Side-chain changes in a nanobody modelled against a bacterial HNH endonuclease

The target was a bacterial HNH endonuclease, or possibly one domain of it, and the binder was a nanobody (VHH). Residues are numbered sequentially along each chain, not by an antibody scheme.

Target sequence: MKPPICELCGEDFRHEWNGEEAGGGLVQFADYRPLPSGRMGHPEGLAFFCSRHLIEARSLHTLTLSEALQRMQN

Starting nanobody: QVQLQESGGGLVQAGGSLRLSCAASGRTSDLEATGWFRQAPGKEREFVAAVDRYYLLTYYADSVKGRFTISRDNAKNTVFLQMNSLKPEDTAVYYCAGSRSDDHEATDRNFDYWGKGTQVTVSS

Computed backbone of the complex, before any changes:
């Protein structure tokens, strides 16, 4: 499982974030796929974004993660 | 060293509810996942539920999905298992377990720390 590091800018929130919005949040993209029963880990299409990038990332949730990142970098 | 202490076990009638708690102490920064296993008499210990440290993603055995809910209180290093719609088949000793990794199969060999267990008995 990745720590809560912003997927766009790389800022690390592993000591600040506790599942609340204050330090950012999770976004499920179009390629989100939950793990099989009995498996723990990081699902595909799930990423953390800091508060500066979270609103834009959520607006792009209908894209795949890689497509959304390309859009946000432009 | 991490110490895990379960509480909340007991006797309950079928259809009832019970809430288990697991308090962690010691080197709790080692815990990347915390969860619950159970062992009924004559059976192997089996996975019930777990929650990871960072994203608070939750994982459930198929037999408990929709009935049990795991949650974590980060401020208290405490994990809870809310057990609803209990069945006699849920009767077991319930163990809190902790892992230094959150990326593996949910089997007991992949969990590093264990509580002493708490008995849950569901009468019919």
């Amino acid at each position: 499982m990745k720590p809560p590091i912003c997927e766009l800018c790389g800022e690390d929130f592993r000591h600040e974030w506790n599942g609340e919005e204050a330090g950012g949040g999770l976004v499920q993209f179009a390629d989100y796929r939950p793990l099989p029963s009995g498996r723990m880990g990081h699902p595909e299409g799930l990423a953390f974004f800091c508060s500066r990038h979270l609103i834009e990332a959520r607006s792009l949730h209908t894209l795949t993660l890689s497509e959304a990142l390309q859009r946000m970098q432009n | 060293q991490v110490q895990l202490q379960e509480s909340g076990g007991g006797l309950v009638q079928a259809g009832g509810s019970l809430r288990l708690s697991c308090a962690a102490s010691g080197r709790t920064s080692d815990l990347e996942a915390t969860g619950w296993f159970r062992q009924a008499p004559g059976k192997e210990r089996e996975f019930v539920a777990a929650v990871d440290r960072y994203y608070l993603l939750t994982y459930y055995a198929d037999s408990v999905k929709g009935r049990f809910t795991i949650s974590r209180d980060n401020a208290k290093n405490t994990v809870f298992l809310q057990m609803n719609s209990l069945k006699p088949e849920d009767t077991a000793v319930y163990y809190c377990a902790g892992s230094r990794s959150d990326d593996h199969e949910a089997t007991d060999r992949n969990f590093d720390y264990w509580g002493k267990g708490t008995q849950v008995t569901v009468s019919s």

The site comprised the target's N-terminal residues M1 to P4, the loop around R14 and W17, the loop from G38 to H42, and strand residues L26, L46 and F48. The nanobody approached it mainly through CDR2 and CDR3. All structures and binding effects described here were computed, and however plausible, none was measured. Each design was compared with the parent sequence, meaning the best design up to that point. Below, target residues are labelled as such, and all others belong to the nanobody.

The first design was L56Y/Y59S/A106G. In CDR2, L56 had grazed target N18 and G19, and Y59 had lain against target M40 while hydrogen bonding to the target G41 backbone. A106 in CDR3 had also touched target M40. Following these changes, predicted binding was reduced. Y56 found no steady partner, S59 bonded to the backbone of target G38 and R39, and G106 kept only a backbone bond to target G38. Both smaller residues had left the methionine, and the new polar contacts probably did not repay that loss.

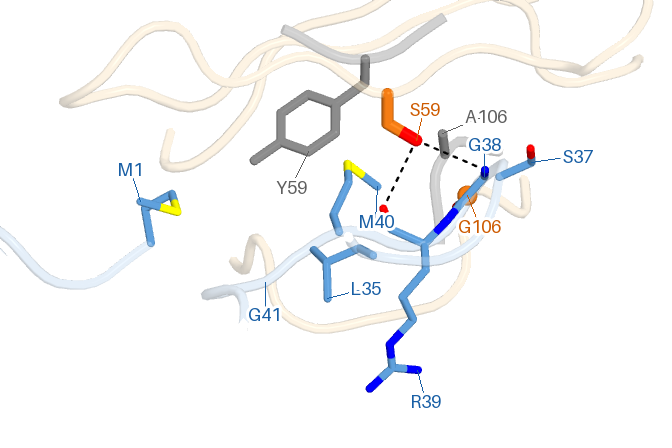
Y59S and A106G near target G38 to G41, with old side chains in gray, new ones in orange and target residues in blue. These views use one predicted model apiece and draw its polar contacts as dashes; the description keeps to bonds found in a majority of the models.

In Y55W/D103E/A106T, the replaced Y55 had been surrounded by target M1 to P4, W17, L26, H42 and F48. D103 had formed a salt bridge with target R39, and A106 had touched target G38 and M40. When these changes were introduced, predicted binding improved, and the design became the parent sequence. W55 only brushed target W17, but L56 moved onto target M1, P4 and L26. E103 rested on target G41 without the salt bridge, while T106 added packing and a hydrogen bond at target G38. The gain may have come from L56 covering nonpolar surface and threonine fitting the loop more closely.

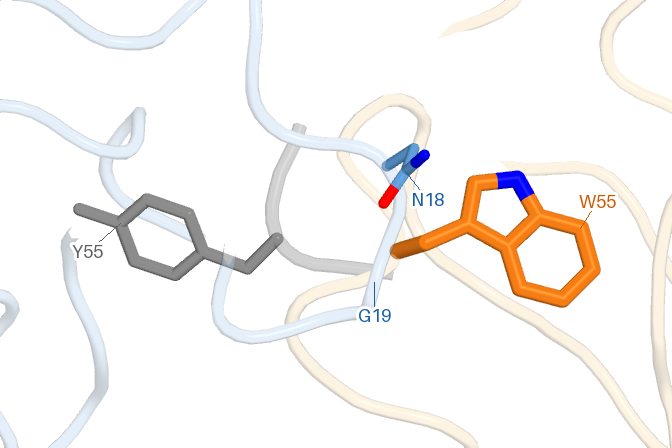
Y55W near target N18 and G19, with the old binder laid onto the new pose.

Y59F/F111M removed the hydroxyl from Y59, which had bonded to the target G41 backbone, and replaced a CDR3 phenylalanine that scarcely reached target M40. The predicted effect on binding was strongly detrimental. F59 lay against target M1 and M40 without the hydrogen bond, M111 made no steady contact, and L56 lost target M1. The missing bond may have mattered, or F111 may have been supporting CDR3 from within.

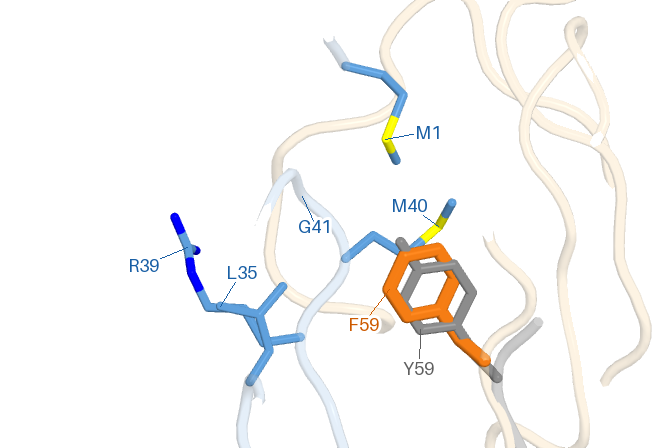
Y59F beside target M1, M40 and G41.

A50L/D102G replaced an alanine that touched target M40 and an aspartate that contacted target M1 and bonded to its backbone. The predicted binding outlook was strongly negative. L50 still touched target M40, but T106 no longer did, and G102 retained only the backbone bond to target G41. Leucine may have crowded the methionine, while glycine gave up the hold on the target's N-terminus and probably loosened CDR3.

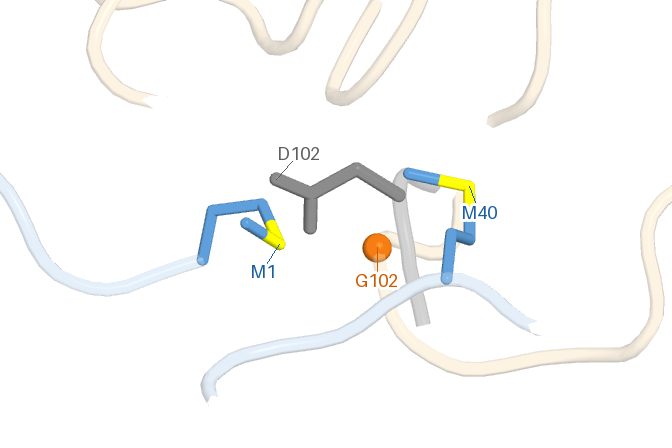
D102G with target M1 and M40.

The next design, L57W/E105I, altered a leucine seated among target M1, P43 and L46 and a glutamate at the fringe of target G38 and R39. With both changes in place, predicted binding was far weaker than for the parent sequence. No reliable pose emerged, so new contacts could not be assigned. The indole may have been too large for the space that leucine filled.

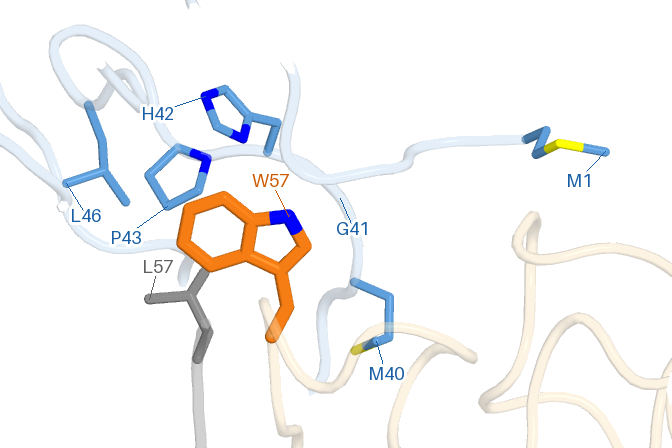
L57W with target M1, P43 and L46.

L57P/Y59I/D102N changed the same leucine, the tyrosine at target M40 and G41, and the aspartate at target M1. Following these changes, predicted binding was greatly reduced. P57 reached only target M1, I59 kept target M40 but lost the hydrogen bond, and N102 kept its hydrogen bonds but not its packing. L56 also left target P4 and L26. Proline may have distorted CDR2, thinning its cover of the nonpolar surface.

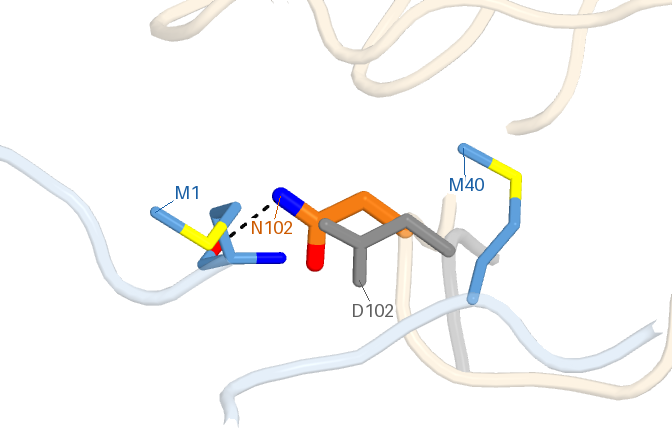
D102N with target M1 and M40.

Y59F/F111V again replaced the tyrosine bonded to target G41 and the phenylalanine at the edge of target M40. When this pair was introduced, predicted binding was weakened. F59 touched target M1 and M40, and V111 had no steady partner. The penalty was smaller than with Y59F/F111M, so position 111 evidently mattered despite making little contact, perhaps by shaping CDR3.

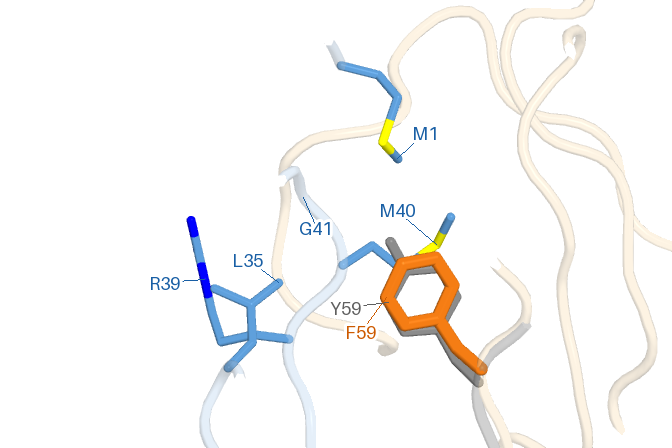
Y59F near target M1, M40 and G41.

A50V/L56P/F111Y changed two residues near target M40 and the leucine that now covered target M1, P4, W17 and L26. The predicted effect on binding was severely detrimental. None of the new residues held a steady contact, and the pose shifted. W55 moved onto the target's N-terminus, but L57 lost target P43 and L46. Proline probably could neither replace the leucine's packing nor preserve the loop's shape.

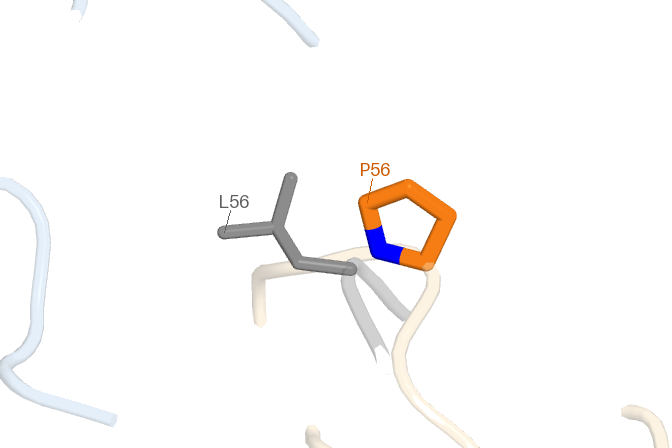
L56P, with the old binder laid onto the new pose and no target residue close enough to be drawn.

Y54R/L56I/L57S lay wholly within CDR2. Y54 had rested on target P3, P4 and R14, and the two leucines had spanned target M1, P4, W17, L26, P43 and L46. The predicted binding outlook was markedly negative. R54 and S57 merely grazed target W17 and M1, respectively, and I56 had no steady contact. Much nonpolar packing was lost, and arginine was probably a poor neighbour for the positively charged target R14.

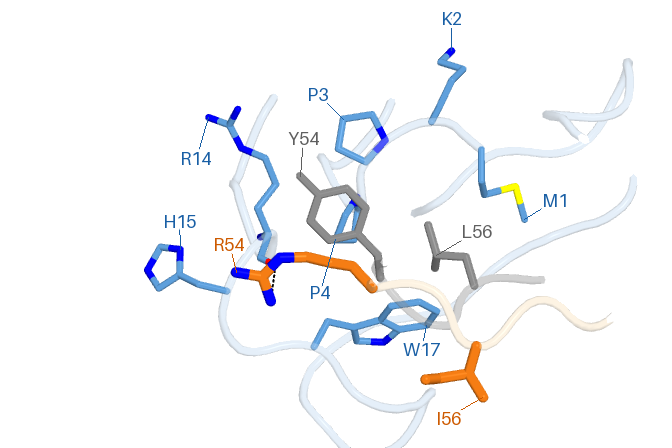
Y54R and L56I with target M1 to P4, R14 and W17.

In D52Q/T106L, the aspartate had touched target M1, and the threonine had contacted target G38 and M40. With these changes in place, predicted binding was stronger than for the parent sequence, and both were carried forward. The pose shifted. Q52 lay on target M40 and bonded to the target G41 backbone, while L106 covered target G38, R39 and M40. E32 and Y54 picked up target M1 as L56 left it. The longer side chains appeared to enclose the methionine loop better, though their contributions could not be separated.

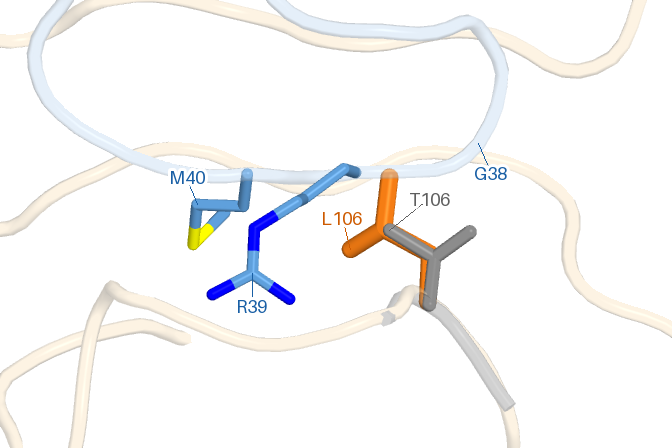
T106L with target G38, R39 and M40.

Y54F/D102S altered a ring lying on target M1, P3, P4 and R14 and an aspartate that now hydrogen bonded to target H42. Following these changes, predicted binding was reduced. F54 kept the same partners, and S102 kept its contacts with target M40 and G41 but not the histidine bond. That bond or the acidic charge may have been missed, although a role for the tyrosine hydroxyl was not excluded.

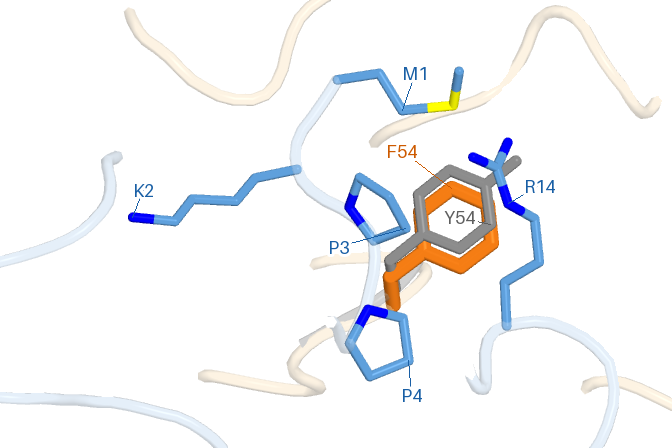
Y54F with target M1 to P4 and R14.

Y54W/Y59F changed that same ring and the tyrosine at target M40 and G41. When the pair was introduced, predicted binding improved, giving a new parent sequence. W54 kept the tyrosine's partners, F59 lay on target L35 and M40, and Q52 gained target H42, while D102 loosened its contacts. The broader indole probably covered the prolines more fully. Y59F had earlier appeared in weaker designs, but with changes at 111 and before Q52 offered another bond to target G41.

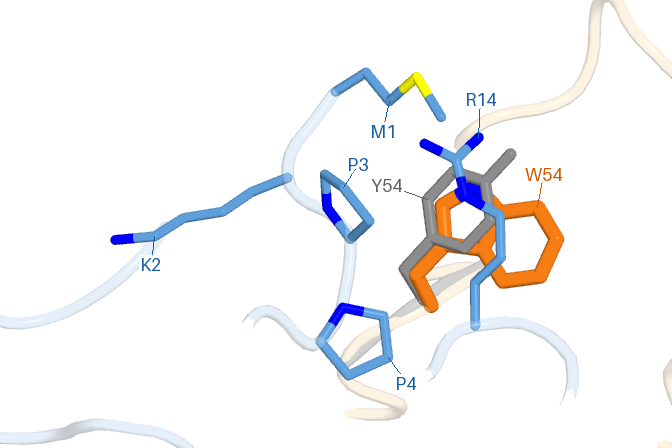
Y54W with target M1 to P4 and R14.

L57F/D102Q/E105D replaced a leucine now resting on target L26 and L46 and two acidic residues that only skirted the target. The predicted effect on binding was strongly detrimental. F57 added target M1, Q102 stayed peripheral, and D105 formed a salt bridge with target R39. However, E32 lost target M1, Q52 lost target H42 and W55 lost target K2, suggesting that the new contacts came at the expense of the existing fit.

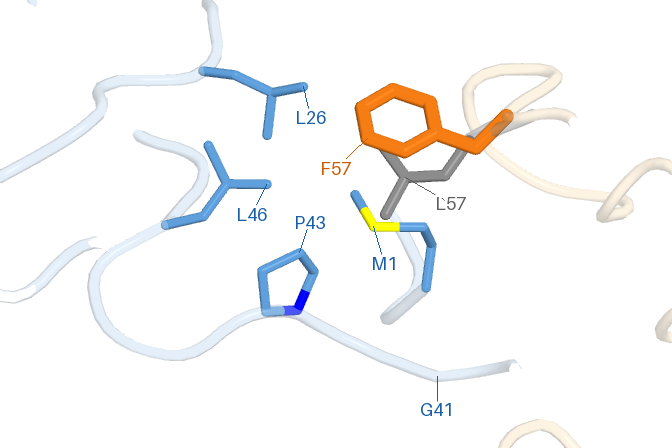
L57F with target M1, L26 and L46.

D102W/L106E changed the lightly engaged aspartate and the leucine covering target G38 to M40. The predicted binding outlook was strongly negative. W102 spread over target M1 to P3, G41 and H42, but Q52 lost target M40 and its bond to target G41. E106 kept its packing but lost the backbone bond to target G38. The indole may have displaced Q52, and a carboxylate probably suited the methionine poorly.

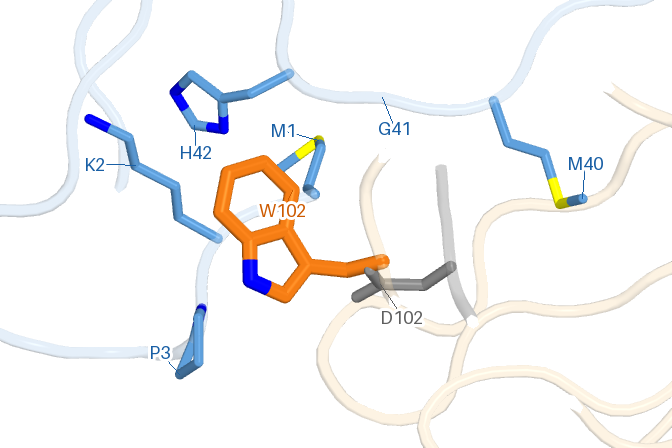
D102W with target M1 to P3, G41 and H42.

W54Y/L56G/E103D restored two starting residues and removed a leucine side chain that touched target N18. W54 had covered target M1, P3, P4 and R14, and E103 had touched target G41 and bonded to target H42. With these changes in place, predicted binding was far weaker than for the parent sequence. Y54 added target W17, G56 had no steady contact, and D103 regained the salt bridge with target R39. Both D103 and Q52 were now away from target H42, which may have been the more valuable partner. Glycine may also have made CDR2 too flexible.

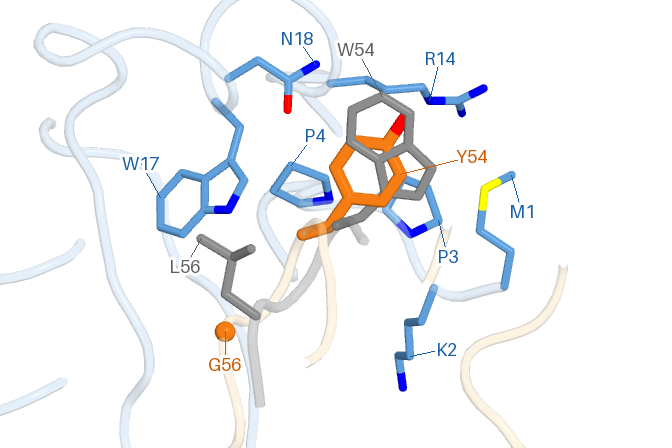
W54Y and L56G with target P3, P4, R14, W17 and N18.

F59L/E103N replaced the ring on target L35 and M40 and the glutamate at target G41 and H42. Following these changes, predicted binding was sharply reduced. L59 reached only target M40, and N103 bonded to target R39 instead of H42. Q52 again lost the histidine. Both new side chains were probably too short to preserve the parent's contacts.

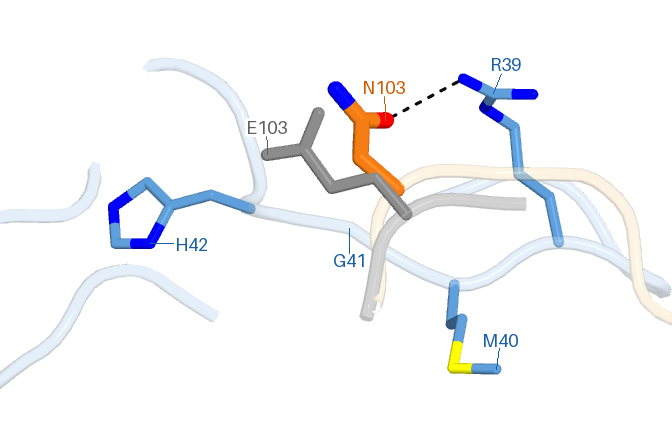
E103N with target R39 to H42.

L56F/L57I/S101A changed the leucines at target N18 and at target L26 and L46, along with a serine barely reaching target M40. When these changes were introduced, predicted binding was greatly weakened. F56 touched target G19, A101 remained marginal, and I57 left the strand residues for target M1. Q52 lost its bond to target G41. Isoleucine's failure to hold the same surface suggested that shape mattered at 57 as well as hydrophobicity.

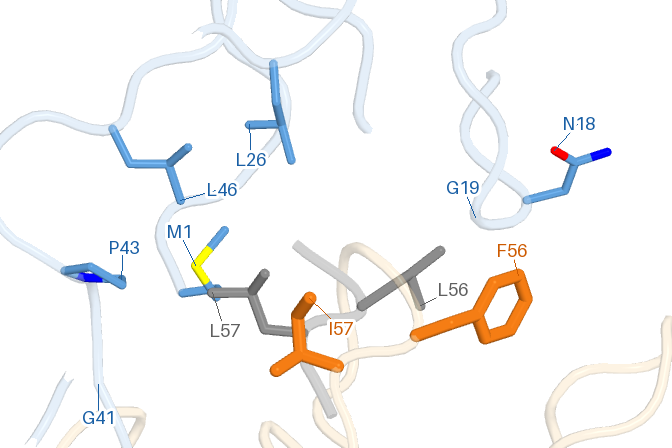
L57I and L56F with target M1, N18, G19, L26 and L46.

A33V/D102Y/E103Q altered a CDR1 alanine on target M40, the peripheral aspartate and the glutamate bonded to target H42. The predicted effect on binding was strongly detrimental. V33 kept target M40, Y102 lay across target M1 to P3 and G41, and Q103 made only glancing contacts. As with W102, Q52 lost target M40 and G41, suggesting that a large ring at 102 competed with it. The fading contact at 103 hinted that charge mattered there as well as length.

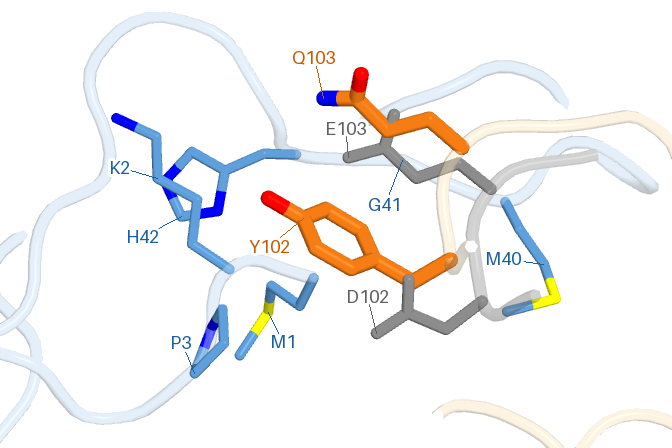
D102Y and E103Q with target M1 to P3 and M40 to H42.

The best design overall was the one produced by Y54W/Y59F, which carried D52Q/Y54W/Y55W/Y59F/D103E/A106L relative to the start. It was predicted to bind far better than the starting nanobody, and its interface was modelled with confidence.

Final nanobody: QVQLQESGGGLVQAGGSLRLSCAASGRTSDLEATGWFRQAPGKEREFVAAVQRWWLLTFYADSVKGRFTISRDNAKNTVFLQMNSLKPEDTAVYYCAGSRSDEHELTDRNFDYWGKGTQVTVSS

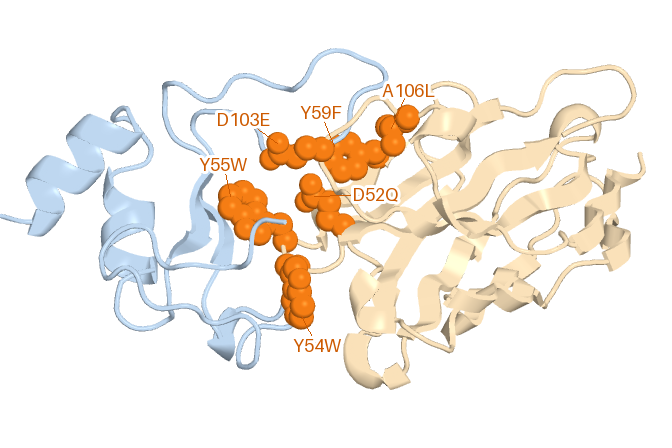
The final complex, with the target in pale blue, the binder in pale orange and side chains that differ from the start as orange spheres.

The predictions favored a binder that enclosed target M40, using a small A33, an aromatic F59 and a nonpolar L106, with backbone bonds from H104 and L106 to the same loop. They favored long polar side chains beside it, with Q52 bonding to target G41 and H42 and an acidic E103 to target H42. They also favored broad aromatic rings at the N-terminus: W54 lay on target M1, P3, P4 and R14, and W55 finally bonded to the backbone of target K2 and P3 while reaching target L26, H42, L46 and A47. Leucine was preferred at 57, against target L26 and L46, and at 56.

Because changes were always combined, these preferences remained inferences. Every design that replaced L56, L57, D102 or F111 was predicted to bind less well, even where the original residue made little contact. The predictions also argued against extra bulk at 33 or 50, arginine at 54, glycine or glutamate at 106, and trading contact with target H42 for a bond to target R39.